The target is the ferredoxin subunit of a naphthalene 1,2-dioxygenase system from Pirellulaceae: MPNWIDVAAEADCQLGQALEVVAAKRMVAVYHTEEGYFATDGMCAHQGGPVGQGELCGNIVTCPWHGWQYDVTSGKHLLSSIHLDCYPVKVEDGRIWVDIPSDDEG

The starting design is a 94-residue minibinder: SFFRAAPQEPITPSEFEALADKMRSILLEQIVDYGLEGRADELFAIQDRLIRDPNADPDAAAREIARLVSDPKDRDIVIAHILRAHPFFKILQQ

A model of the two together, with the target as the first chain:
Amino acid sequence: MPNWIDVAAEADCQLGQALEVVAAKRMVAVYHTEEGYFATDGMCAHQGGPVGQGELCGNIVTCPWHGWQYDVTSGKHLLSSIHLDCYPVKVEDGRIWVDIPSDDEG
Amino acid sequence: SFFRAAPQEPITPSEFEALADKMRSILLEQIVDYGLEGRADELFAIQDRLIRDPNADPDAAAREIARLVSDPKDRDIVIAHILRAHPFFKILQQ
């Protein structure tokens, strides 16, 4: 079941920017690209680096710690089969919402 | 300080400890990868303080870590990891 969470103002995530948010008891990264808004797990698969602090170029974010690169539309690491979890995003009334399922709550 | 916080339900003690264990596991990877085994107890103690004490001083913690980790790149990453836990866990306990 969807669990839509209001995470930020639309104005806070301009085209080409990434944000770090704490939502649903985890670190989440939100990205604004020319294809729209996307969200992934905020912790890089390599030692939990802060992907939401990374440089976003097109749809590719680069983690600042060890330079791992991800396609934010799919969560896919460019050089392996590793994926970050991805979360649906919608923008309504100037707010960014992210769908992060609850574990045990209906 | 670095995170925006969405509204969320208070963290349970079980959830808190699971997240703290995750942060400890990451620090352990850094300790092994960066050759910091001789500093492990001190680094874990600093991390535990920033996770558990909402009044801990992150600037003091950064200075402590800087005395323990000599390589500048390794130092910056260990500091970033340990210090991020402080605002993260403060948000979770709101």

The site spans a target strand carrying E20 and V22, nearby K25 and M27, and loops bearing Q47, W65 and H66. The binder lays its N-terminal loop along the strand and covers the rest with helices 1 and 4. All structures and binding effects here come from computation, not experiment.

What happens when the binder takes A6V in its N-terminal loop, M23F in helix 1 and H81N in helix 4? The result is a predicted gain, and this variant becomes the current lead. V6 still touches the target's V7 and A23, though its backbone hydrogen bond to V22 goes. F23 rests on the target's M27, which the methionine only grazed, and N81 stays against W65. Better hydrophobic packing may help, but the three substitutions share the credit.

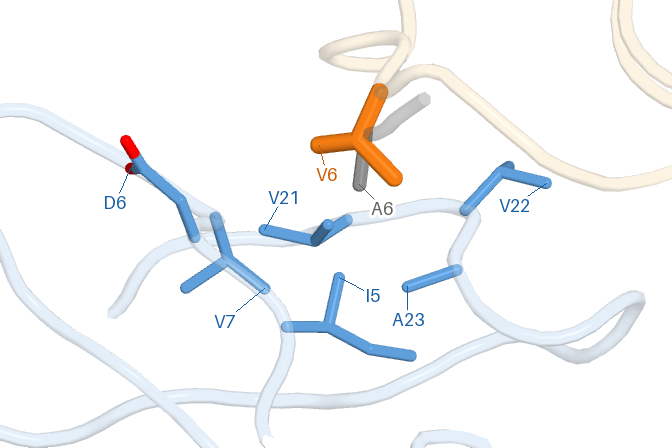
A6V, with the old side chain in gray, the new one in orange and target residues, including V7, V22 and A23, in blue. Each close-up shows one of several predicted models, with close polar atoms joined by dashes; the text goes by what most predictions agree on, which may be fewer bonds.

How do F3V in the loop, L19I in helix 1 and R84E in helix 4 fare together? They bring a large predicted loss, and the binder has no reliable placement. In the lead, F3 lies across the target's E20, V22 and M27, R84 reaches M27, G48 and W65, and L19 hardly meets the target. Shrinking the ring and putting an acid near E20 are both plausible causes.

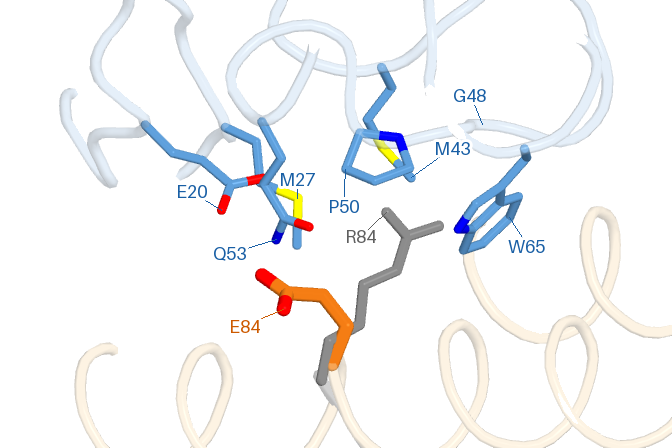
R84E, with the variant laid onto the earlier design's pose, near the target's E20, M27, G48 and W65.

What does A80W do in helix 4? Predicted binding falls sharply. The binder's alanine touches only the target's W65, while tryptophan also reaches P50 and Q53. More contact need not mean a better fit, and this rigid double ring may be too bulky for the space.

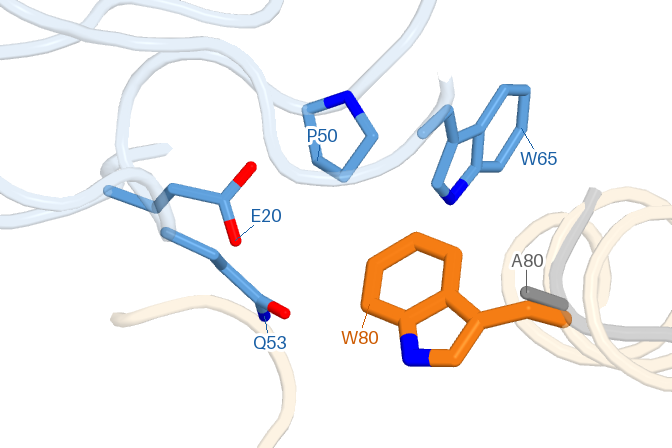
A80W beside the target's P50, Q53 and W65.

What about A45K, in the binder's helix 2? It gives a predicted loss. Neither side chain keeps in touch with the target, so the contacts offer no explanation.

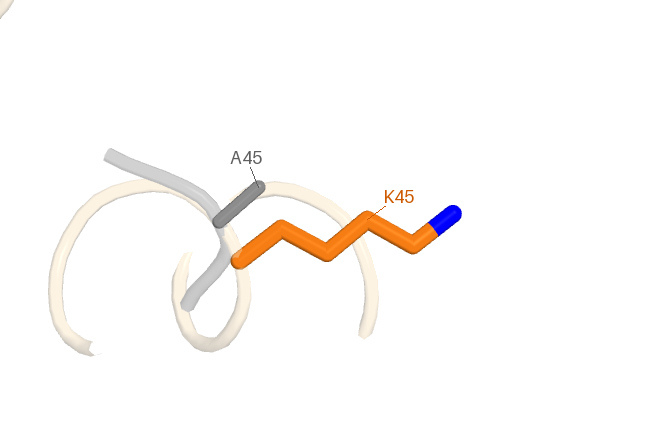
A45K, with no target residue near enough to draw.

How does helix 4 respond to A80E? Predicted binding is essentially unchanged, and the lead stands. Glutamate keeps the contact with the target's W65 and adds hydrogen bonds to it and to Q53. Those bonds may only repay the cost of drawing a charged group out of water.

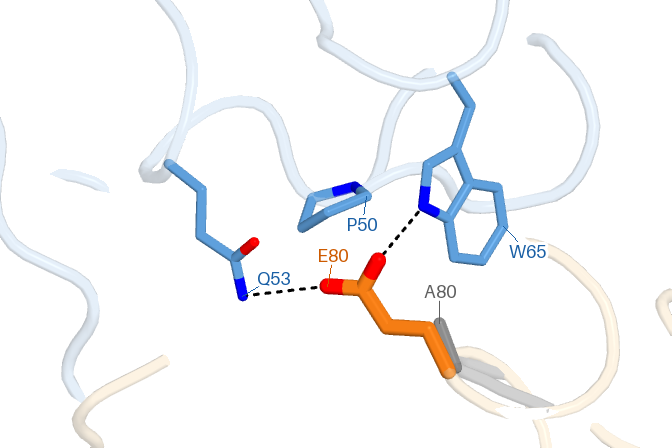
A80E with the target's P50, Q53 and W65.

And N81E, one position along? Here the predicted loss is large. Both side chains lie against the target's W65, but glutamate brings a negative charge, which may sit poorly by the ring on this acidic target. Elsewhere, the binder's R84 loses its hydrogen bond to G48, and its E15 ends up near the target's like-charged D103.

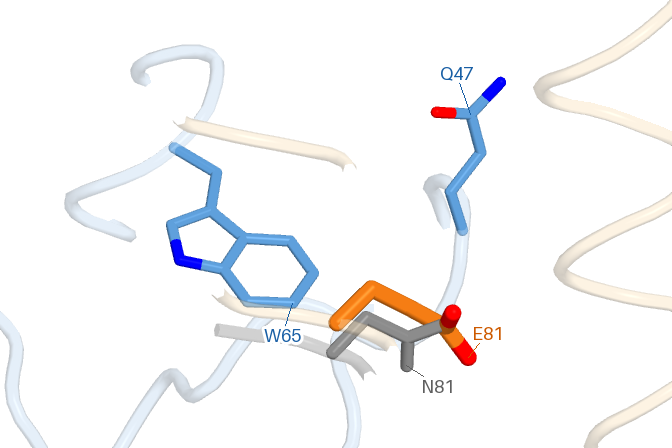
N81E near the target's Q47 and W65.

What comes of D33S in helix 1? A steep predicted loss follows. Serine hydrogen-bonds to the target's Q47 just as aspartate does, so the contacts leave the drop largely unexplained. The charged carboxylate may be the better partner for that amide.

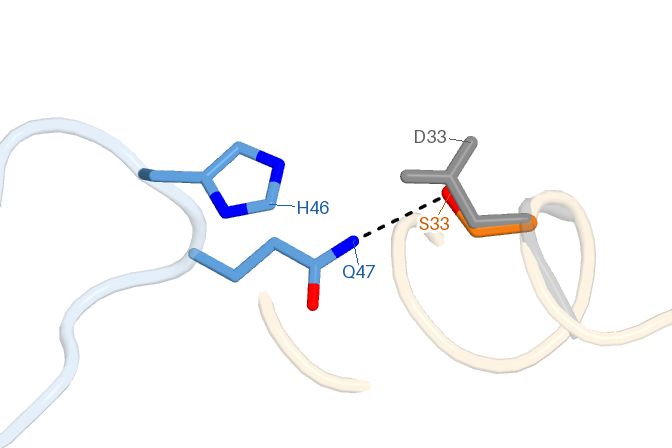
D33S next to the target's H46 and Q47.

What is the effect of P87E in helix 4? This is a predicted gain, and the substitution joins the current lead. Neither residue has a lasting target contact, so the effect is probably indirect, perhaps because glutamate supplies the helical backbone hydrogen bond that proline cannot. The binder's V6 regains its backbone bond to the target's V22, Q8 meets A23 and K22 meets M43, while R84 leaves M27, G48 and W65.

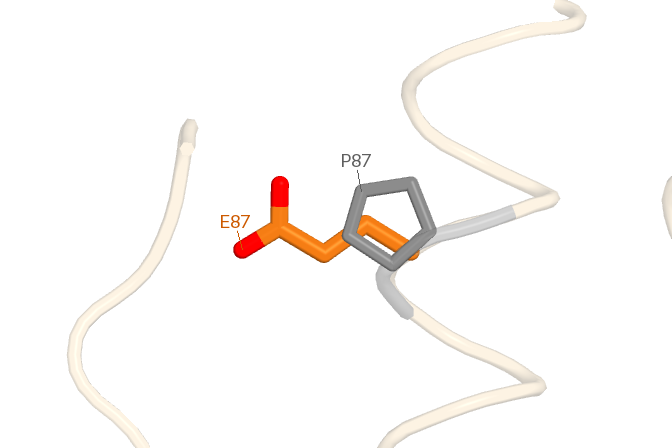
P87E, with no target residue within drawing range.

How does the new lead take A80L? The prediction barely moves, so alanine stays. Leucine, like alanine, touches only the target's W65. With glutamate also tolerated, position 80 seems to accept moderately larger side chains without rewarding them.

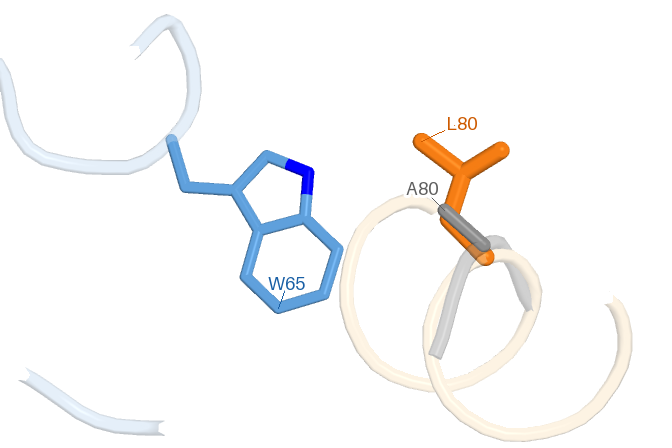
A80L against the target's W65.

What if V6A restores the loop's original residue? There is no real predicted change, and the lead keeps valine. Alanine gives up the target's I5 but retains V7, A23 and the backbone bond to V22. This suggests that the earlier triple gain owed more to M23F, H81N or both.

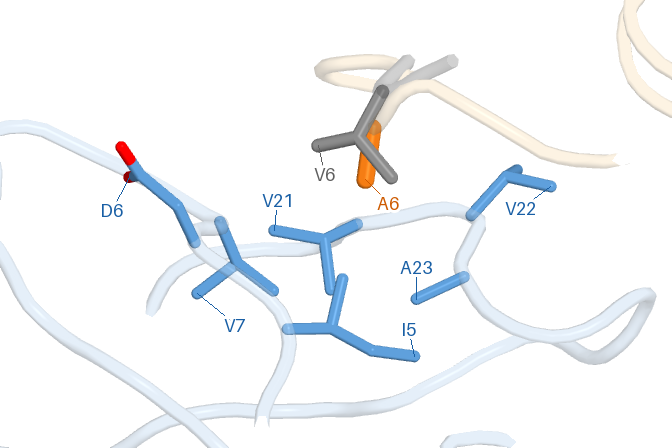
V6A among the target's I5, V7, V22 and A23.

What if V6A comes with I26M in helix 1 and R84Q in helix 4? The combination produces a large predicted loss. M26 spreads from the target's Q47 onto M43 and G48, while the binder's K22 loses M43 and its F23 loses M27. Q84 finds M27 and the G48 backbone but forfeits arginine's salt bridge to E20. Since V6A alone is neutral, suspicion falls on the other two.

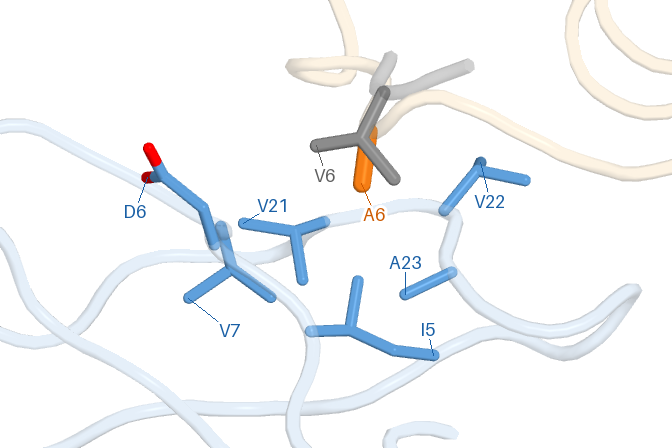
V6A in this combination, with the target's I5, V7, V22 and A23.

Where do R4Q in the loop, Q30N in helix 1 and N81T in helix 4 take the design? They take it to a heavy predicted loss. Q4 keeps the backbone bonds to the target's E20 and V22 but loses arginine's salt bridge to D12 and its contact with L19. T81 only brushes W65. N30 adds a hydrogen bond to Q47, which apparently cannot offset the weakening at both ends of the site.

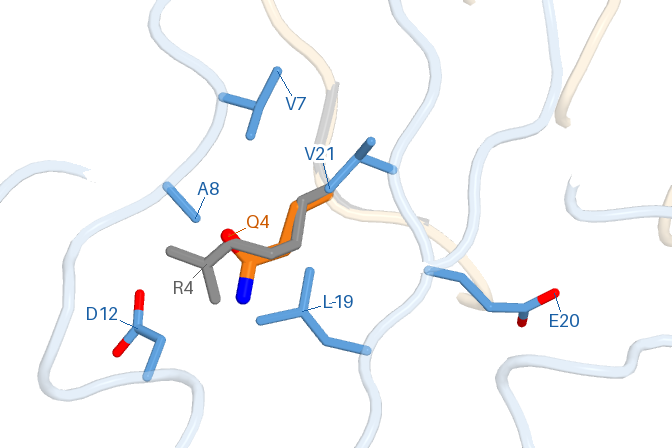
R4Q near the target's D12, L19 and E20.

What follows from F3V and Q8N in the loop, with L92W in helix 4? Again the predicted loss is large. V3 only skims the strand that phenylalanine covered, and the shorter N8 loses glutamine's hydrogen bonds to the target backbone at V22, A24 and K25. The binder's R4 also lets go of D12, while W92 touches K25 as leucine did. A loosened loop is the likeliest reading, though no single substitution can be blamed.

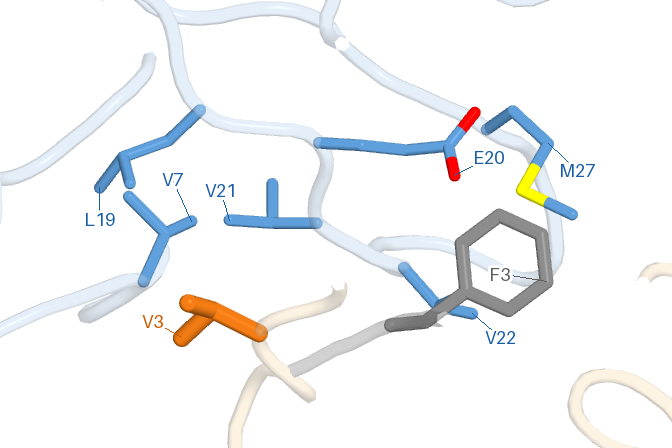
F3V facing the target's E20, V22 and M27.

How about A5V in the loop, F23S in helix 1 and R84K in helix 4? Predicted binding drops a long way. Position 5 remains marginal to the interface, and K84 preserves the salt bridge to the target's E20. Small, polar S23, however, loses the ring's contacts with M27 and M43. That makes it the main suspect, although it is not tested alone.

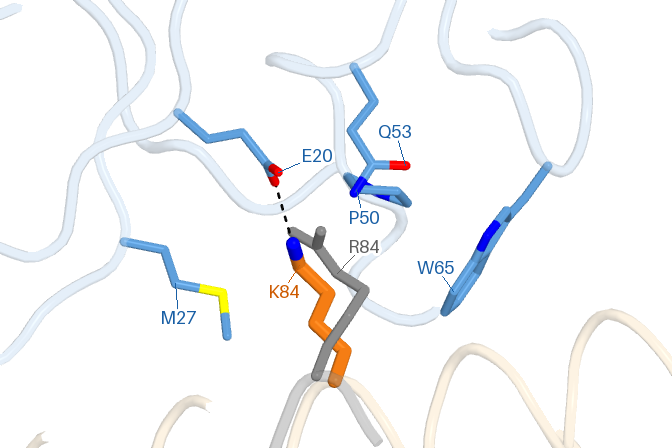
R84K with the target's E20, M27 and P50.

What does P10E do in the loop? Predicted binding holds level, and proline stays. Both residues hydrogen-bond to the target's K25 through their own backbone, which may be why the side chain matters little.

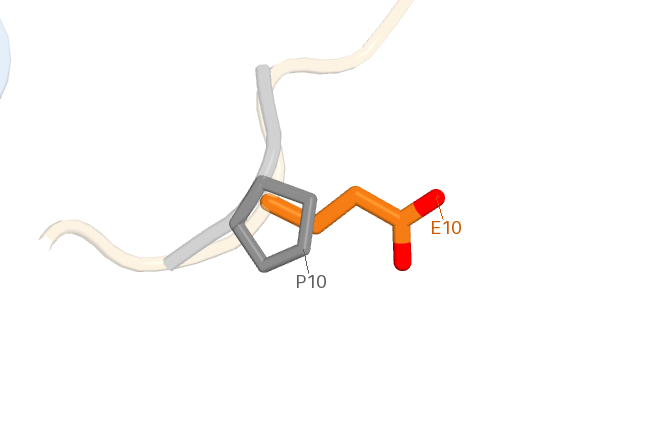
P10E, with no target residue close enough to appear.

What happens with R4Q and E9P in the loop, plus N81V in helix 4? The variant shows a predicted loss. Q4 trades the salt bridge to the target's D12 for a hydrogen bond and loses L19. P9 settles against A24 and K25, where glutamate only grazed K25, and V81 keeps the W65 contact. Both R4Q variants lose ground, which suggests the charge matters without proving it.

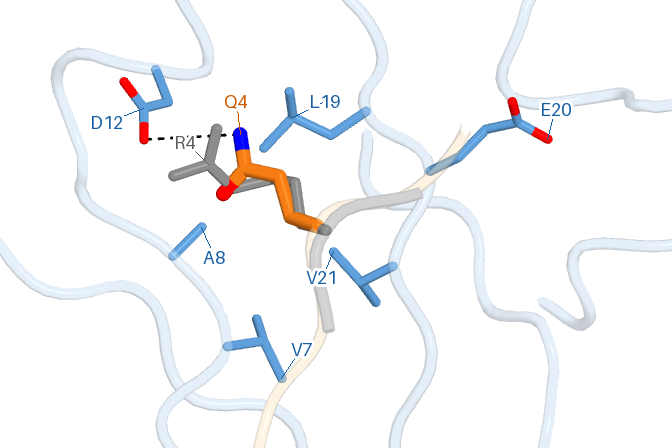
R4Q in this combination, beside the target's D12, L19 and E20.

The best design overall carries A6V, M23F, H81N and P87E, with a confidently modelled interface and a large predicted gain over the start: SFFRAVPQEPITPSEFEALADKFRSILLEQIVDYGLEGRADELFAIQDRLIRDPNADPDAAAREIARLVSDPKDRDIVIANILRAHEFFKILQQ

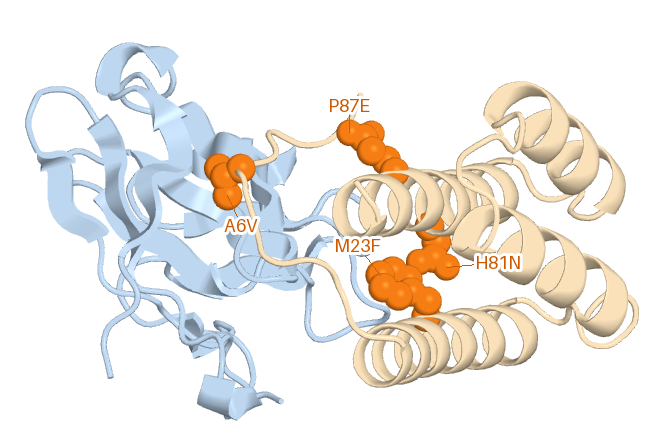
The final complex, with the target in pale blue, the binder in pale orange and side chains that differ from the start as orange spheres.

Against this target, the predictions favor a loop that pairs backbone to backbone with E20 and V22. It appears best served by an aromatic F3 over V22 and M27, a positive R4 at D12, and a Q8 long enough to reach the backbone around K25. In the helices, they favor the binder's F23 on the target's two methionines, D33 at Q47, neutral N81 against W65, a positive residue at 84 near E20, and glutamate over proline at 87. The support for positions 3, 4, 8, 23 and 84 comes only from combined substitutions.

The binder's E15 and L92 at K25, Y34 at Q47 and H66, I77 at W65, and F88 and I91 at V22 also form part of the interface, but are never varied. Positions 6, 10 and 80 allow some freedom. The predictions argue against tryptophan at 80, glutamate at 81, serine at 33 and lysine at 45, and against assuming that extra contacts alone make a better design.